Scientist: An isoleucine sits near the end of a helix in our target, the small ribosomal subunit protein uS8c, and a 90-residue minibinder gathers side chains around it.

The target sequence is MTNIDVISDMLTRIRNSLLIKARKVNVINTKLTVNIAEILKKEGFIDSFELADATCLTENGVIKKYITIFLKYKGPKQVSYITKIKRVSKPGLRTYSSYKRLQSVAGGVGLTVLSTSKGLMTDRLARSNKIGGEILFYIW

The starting binder is GPPRFRSLNDFARWYARYMERRYGVRLPRRFDDAADFVNYNRDYIMRRDPDFDWDLDVDDDAEDAEERRQRVFDQVFRKMDELLRRLRAQ

The predicted pose of the binder on its target:
């Protein structure tokens, strides 16, 4: 397993799990993935997350821990609170924006997650702090 | 296409045997849940071809949970079969 792009890995695991209407999904535990999960929880896209029971020993002898993200659905048809996730900035092709140039996502119902000098934040918080950064992904 | 199974692990066992017989690869025959099966196979593919087009899609009209699972598993099967066929040809 290559873990070069931890954000893409996390987002794809979530997307795959939503397709099958899974209750939960395990994602590699890093400072970055925890910070993303906190944003997704606060913004209502996931129900919660916690440290997973499972660990695994990697090929290099390193023990990796996971977080368990609890996915949430609405109504009897189990419609996901996440409609789409679009990875924007990638290790091979970084994308940056000033706070003034941030556009609304899906008519204002979605958000942008940025990496800034002050940490990960949403487009709303970035505008409030008048700070730009690297656009990591859109979600709506 | 792959046979229809009620149980995740019946499908996983058939799937692992199919890939072993056809391509000589060894895959897990048990998973704790369906998301683990899907994500394991995605990881397997991406490790061997980081540029592989992993794109799963299920229609909005898949109202039966069992049918939705089968449609997703069919797509996983086709993607793994595509990967292994290409690797065998190298």
């Amino acid at each position: 397993m290559t873990n070069i792009d931890v954000i893409s890995d996390m987002l794809t695991r979530i997307r795959n799990s939503l397709l099958i209407k899974a209750r939960k999904v395990n994602v590699i535990n890093t400072k970055l993935t925890v910070n993303i999960a906190e944003i997704l929880k606060k913004e209502g896209f996931i129900d919660s997350f916690e440290l997973a029971d499972a660990t695994c020993l990697t090929e290099n002898g390193v023990i990796k821990k996971y977080i368990t993200i609890f996915l949430k659905y609405k109504g009897p048809k189990q419609v996901s609170y996440i409609t789409k996730i679009k990875r924007v900035s990638k290790p091979g092709l970084r994308t940056y924006s000033s706070y003034k140039r941030l556009q609304s996502v899906a008519g204002g119902v979605g958000l942008t997650v940025l990496s800034t000098s002050k940490g990960l934040m949403t487009d709303r918080l970035a505008r409030s702090n008048k700070i730009g950064g690297e656009i990591l992904f859109y979600i709506w | 296409g792959p046979p229809r199974f009620r149980s995740l692990n019946d499908f996983a066992r058939w799937y692992a045997r199919y890939m072993e017989r056809r391509y000589g690869v060894r895959l897990p025959r048990r998973f704790d849940d369906a998301a683990d099966f899907v994500n394991y196979n995605r990881d397997y593919i991406m490790r061997r071809d980081p540029d592989f087009d992993w794109d799963l899609d299920v229609d909005d009209d898949a109202e039966d949970a069992e049918e939705r699972r089968q449609r997703v598993f069919d797509q996983v099967f086709r993607k793994m079969d595509e990967l292994l066929r290409r690797l065998r040809a190298q």

How do they meet?

Colleague: The structures are computed models, and every binding outcome is a prediction drawn from them, with nothing measured. The binder's second helix lies along the target's D9, T12, R13, N16 and S17 and reaches that isoleucine, I20. The following loop and third helix meet the target's N16, L19, I20 and K21.

Scientist: The first variant combines R47Q and L56K. R47, in helix 2, grazes target M1 and E59, while L56, in the loop, rests on target L19. Is the pair favourable for binding?

Colleague: It is predicted to be unfavourable, and no reliable binding pose emerges. A charged lysine probably suits the nonpolar L19 poorly, though either replacement could be responsible. The start remains the running best.

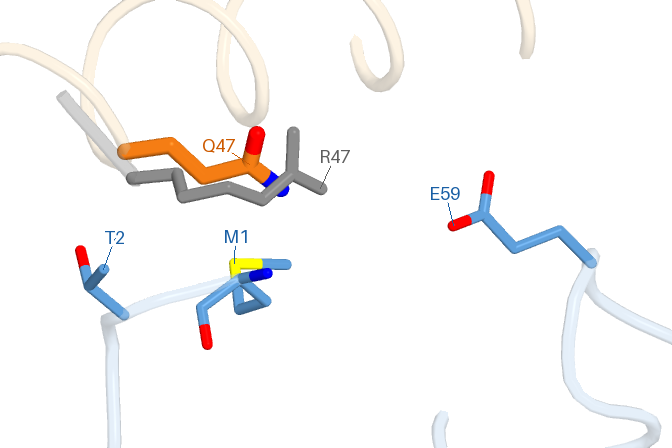
R47Q is shown near target M1, T2 and E59, with the old side chain gray, the new one orange and target residues blue. These views use one predicted model apiece and draw its polar contacts as dashes; the description keeps to bonds found in a majority of the models.

Scientist: In helix 3, R68 hydrogen-bonds to the backbone of target L19 and lies against target K21, another positive charge. Does R68Q hurt or help?

Colleague: Neither, by prediction, so it is not kept. Glutamine preserves the hydrogen bond and packing. Binder D60 gains a salt bridge to K21, binder A65 packs against that lysine, and binder V38 reaches target I20. These additions and the relief of like charges bring no evident benefit, which the contacts don't explain.

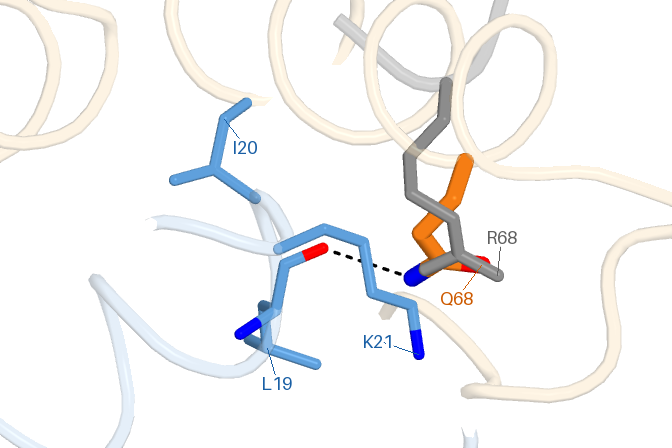
R68Q is shown with target L19, I20 and K21.

Scientist: N39, in helix 2, touches target R13 and hydrogen-bonds to target N16 and S17. Does N39Q compromise recognition?

Colleague: Yes, predicted recognition suffers, and the binder has no dependable placement. Glutamine offers the same amide on a longer arm, so it probably overshoots the partners that asparagine reaches. N39 stays.

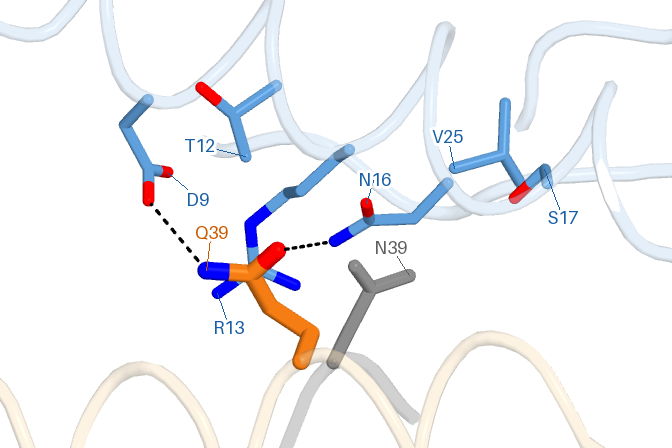
N39Q is shown among target residues including R13, N16 and S17.

Scientist: L56I changes the loop leucine that rests on target L19. Does it leave affinity intact?

Colleague: Predicted affinity actually increases, making this the running best. Isoleucine still contacts L19, and its backbone hydrogen-bonds to target R15. Branching closer to the backbone may shift the loop favourably in this particular design.

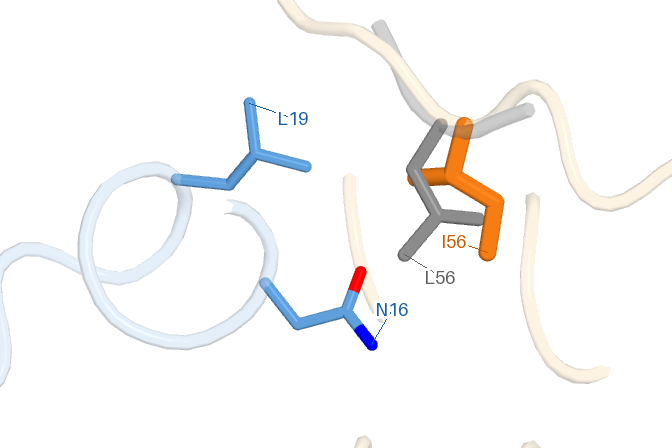
L56I is shown beside target N16 and L19.

Scientist: With I56 in place, take R69V and F73V in helix 3. R69 lies against target I20, and F73 just brushes it. Are these favourable or unfavourable?

Colleague: Unfavourable in the prediction, which finds no convincing pose, so both are dropped. Valine is nonpolar but may be too short to cover I20 as an arginine's long stem or a phenyl ring can. The two effects cannot be separated.

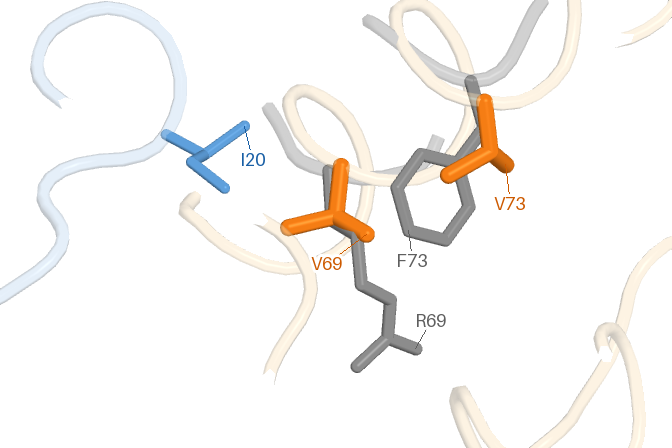
R69V and F73V are shown with target I20.

Scientist: E63 is a binder loop residue with no lasting target contact. Does E63D help or hurt binding?

Colleague: Neither, as modelled, and E63 stays. Aspartate makes no steady contact either, and keeping the charge while shortening the side chain probably changes little here.

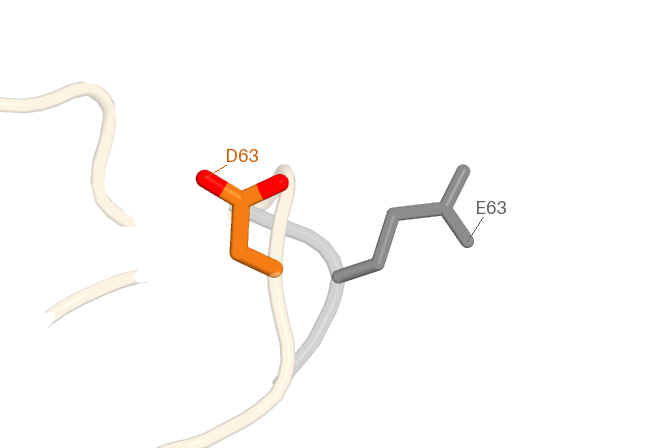
E63D is shown with no target residue close enough to draw.

Scientist: Next come S7R and D43S. S7, in a loop, has no regular partner on the target. D43, in helix 2, forms a salt bridge with target R13 but sits near the negative target D9. Is recognition compromised?

Colleague: No, predicted recognition improves, and both replacements join the running best. S43 hydrogen-bonds to R13, while R7 finds no steady partner. Binder Y40 and R47 gain packing against target E59 and N60 respectively, and binder I56 loses its packing on target L19. Serine plausibly keeps hold of R13 without repelling D9, although a contribution from S7R cannot be excluded.

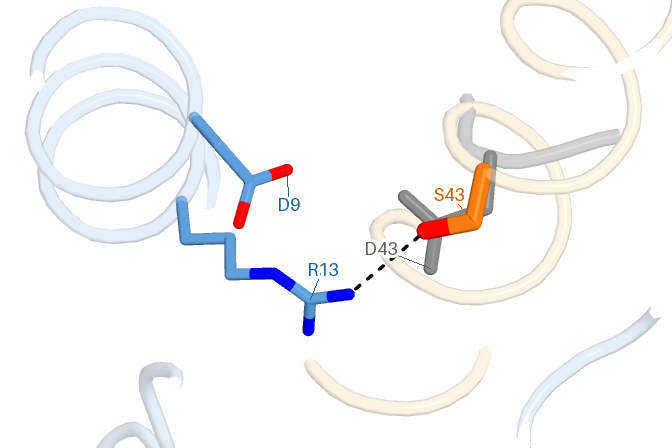
D43S is shown with target D9 and R13.

Scientist: Y40K and R42L both lie in helix 2. Y40 leans on target E59. R42 makes a salt bridge with target D9, packs against target T12 and sits near the like charge of target R13. Does affinity survive?

Colleague: No, predicted affinity drops sharply, with no trustworthy pose, and the pair is discarded. Leucine offers D9 no polar partner, and lysine lacks tyrosine's broad ring. Either loss could matter.

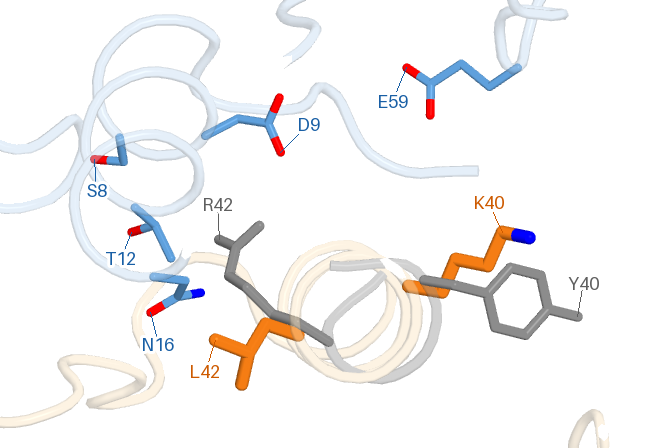
R42L and Y40K are shown with target residues including D9, T12 and E59.

Scientist: What about Y40R with R47T, where the old side chains contact target E59 and N60 respectively? Is that favourable?

Colleague: It is predicted to be strongly unfavourable, and no clear pose forms. The running best is unchanged. Threonine may lack the reach needed at 47. A positive residue at 40 also features in both of these large setbacks despite the nearby glutamate, but each time with another replacement, so the blame is uncertain.

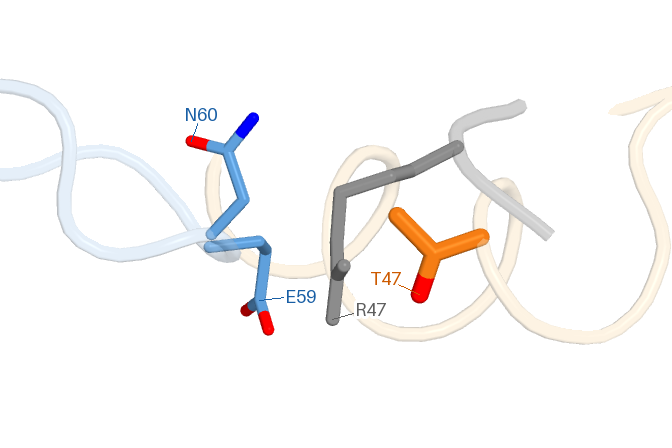
R47T is shown near target E59 and N60, with the variant laid onto the earlier design's pose.

Scientist: F11, in helix 1, has no consistent contact with the target. Does F11D hurt or help?

Colleague: It hurts predicted binding badly and leaves the placement uncertain, so F11 stays. Interface contacts don't explain this. The phenylalanine may support the binder's own fold, which a small charged side chain could unsettle.

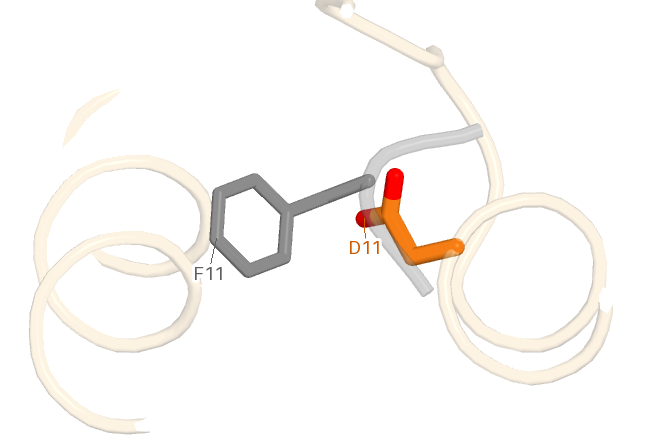
F11D is shown with no target residue within drawing range.

Scientist: Now W54T with F73V. W54, in the loop, both packs against and hydrogen-bonds to target N16, while F73 skims target I20. Do they compromise recognition?

Colleague: Yes, severely in the prediction, with no credible pose, and neither is kept. Threonine probably cannot replace an indole that supplies a broad surface and a hydrogen bond together. F73V also appears in an earlier losing pair, however, so W54T cannot take all the blame.

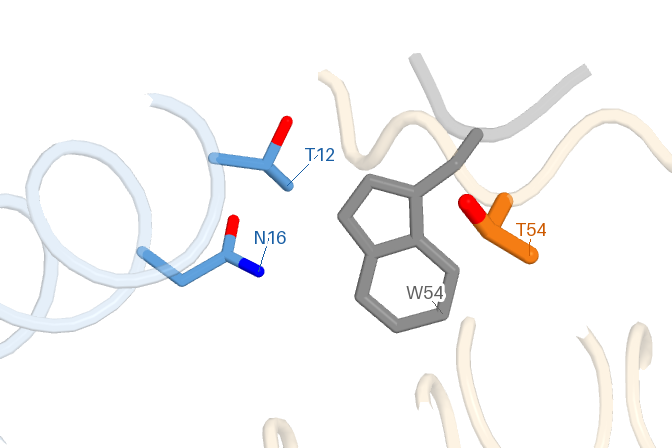
W54T is shown with target T12 and N16.

Scientist: Consider Y44F and R68Y. Y44, in helix 2, hardly reaches target E59, and R68 holds the target's L19 backbone while lying along K21. Is affinity left intact?

Colleague: No, computed affinity falls steeply and the pose is unresolved, so both are set aside. Glutamine is tolerated at 68, which suggests that a rigid ring may miss a backbone bond that slender, flexible donors can make. Losing the hydroxyl at 44 might also contribute.

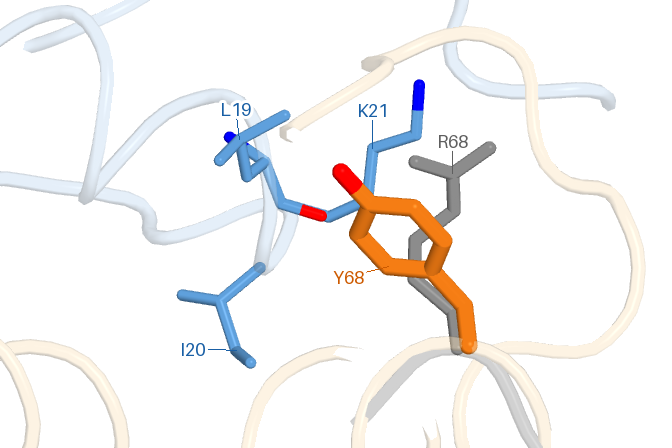
R68Y is shown with target L19, I20 and K21, with the variant overlaid on the earlier design's pose.

Scientist: A34V comes with Y44H, both in helix 2. A34 sits against target I20, and Y44 has only that glancing contact with target E59. Favourable or unfavourable?

Colleague: Very unfavourable by prediction, again without a reliable pose, so the running best stands. Valine may crowd I20 where alanine allows a close approach, though the histidine's part is unknown.

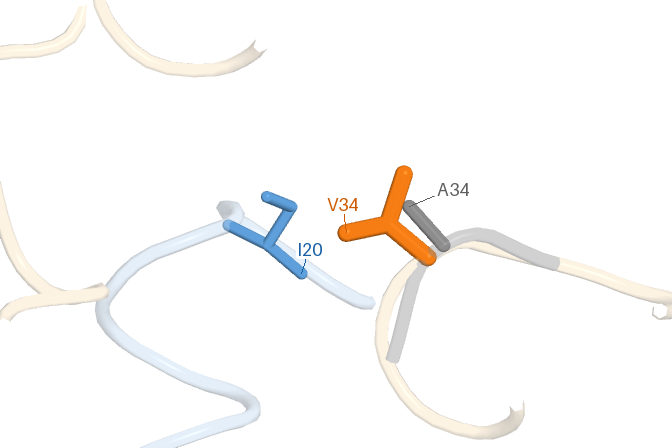
A34V is shown beside target I20, with the variant placed on the earlier design's pose.

Scientist: Then Y15F and R42Y. Y15, in helix 1, makes no sustained target contact, while R42 pairs with the target's D9 and touches T12, close to R13. Does this hurt or help?

Colleague: It helps predicted binding greatly, and both replacements enter the running best. Y42 hydrogen-bonds to D9 and packs against T12 and R13, while F15 has no steady contact. Binder I56 regains target L19, and the packing of binder Y40 and R47 on target E59 and N60, respectively, is lost. Tyrosine probably removes repulsion from R13 while still giving D9 a polar partner, which the earlier leucine cannot do. Y15F is not tested alone, so its share is unknown.

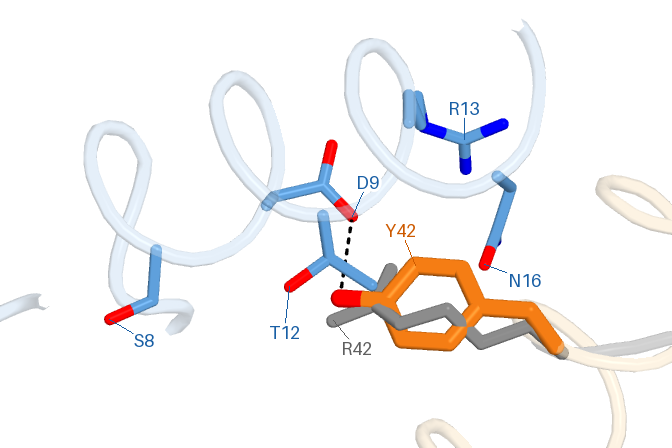
R42Y is shown with target residues including D9, T12 and R13.

Scientist: Take D57L with R68K. D57, in the loop, lightly touches target L19, and R68 still bonds to that residue's backbone beside target K21. Is recognition compromised?

Colleague: Yes, it is predicted to weaken, and neither is carried forward. K68 touches L19 but loses the hydrogen bond and keeps the like charge near K21. L57 has no stable contact, and a salt bridge from binder R47 to target E59 disappears. The missing backbone bond is a plausible cause, since the tolerated glutamine retains it, but D57L may contribute.

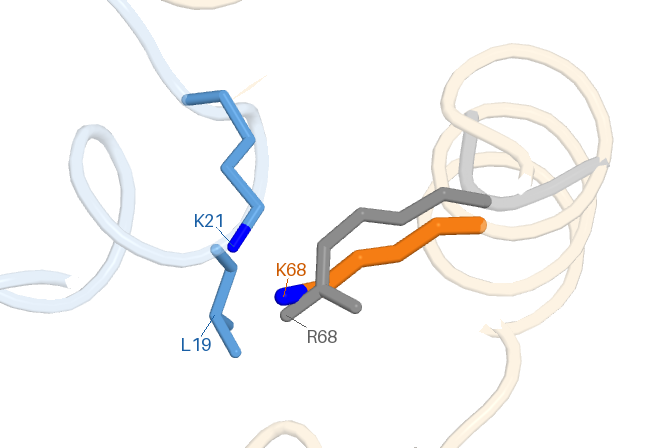
R68K is shown with target L19 and K21.

Scientist: I56L restores the original loop residue where isoleucine now rests on target L19. Does it leave affinity intact?

Colleague: Yes, expected affinity is about the same, and I56 stays. Leucine contacts L19 too. Isoleucine's earlier advantage therefore seems to depend on the surrounding sequence, and its backbone bond to target R15 is not seen in the running best.

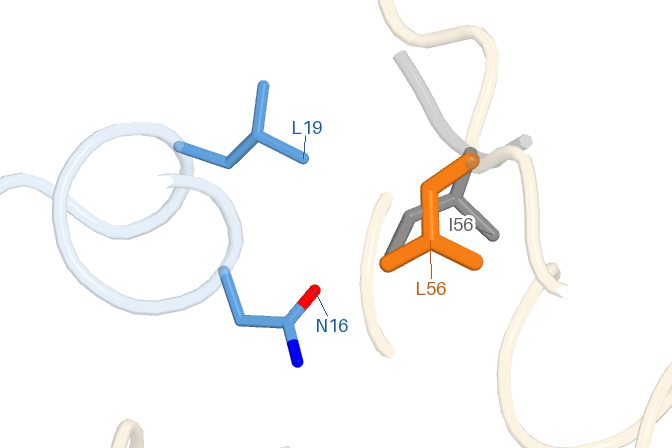
I56L is shown beside target N16 and L19.

Scientist: Which design is best overall?

Colleague: The one carrying S7R, Y15F, R42Y, D43S and L56I. It is predicted to bind far better than the start, with a confidently modelled interface.

Its sequence is GPPRFRRLNDFARWFARYMERRYGVRLPRRFDDAADFVNYNYSYIMRRDPDFDWDIDVDDDAEDAEERRQRVFDQVFRKMDELLRRLRAQ

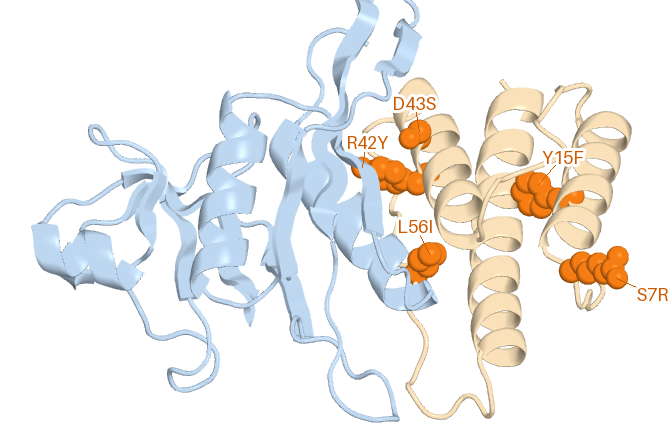
The final complex is shown with the target pale blue, the binder pale orange and side chains that differ from the start as orange spheres.

Scientist: So what does this target want from a binder?

Colleague: Along the polar part of its helix, the predictions favour uncharged hydrogen-bonding side chains of suitable length. Binder N39 serves target N16 and S17, and binder W54 also holds N16. Binder Y42 and S43 suit the neighbouring, opposite charges of target D9 and R13, where a charged residue attracts one but risks repelling the other.

Around the target's L19 and I20, they favour nonpolar cover from the binder: a small alanine at 34, isoleucine or leucine at 56, the long stem of R69, and V72. Binder position 68 accepts arginine or glutamine as a donor to the L19 backbone, and binder R47 reaches target E59.

They argue most directly against lengthening binder N39 or putting aspartate at 11. With less certainty, because the replacements come in pairs, they also disfavour extra bulk at 34, positive charge at 40 or 56, leucine at 42, lysine or tyrosine at 68, and smaller side chains at 44, 47, 54, 69 or 73.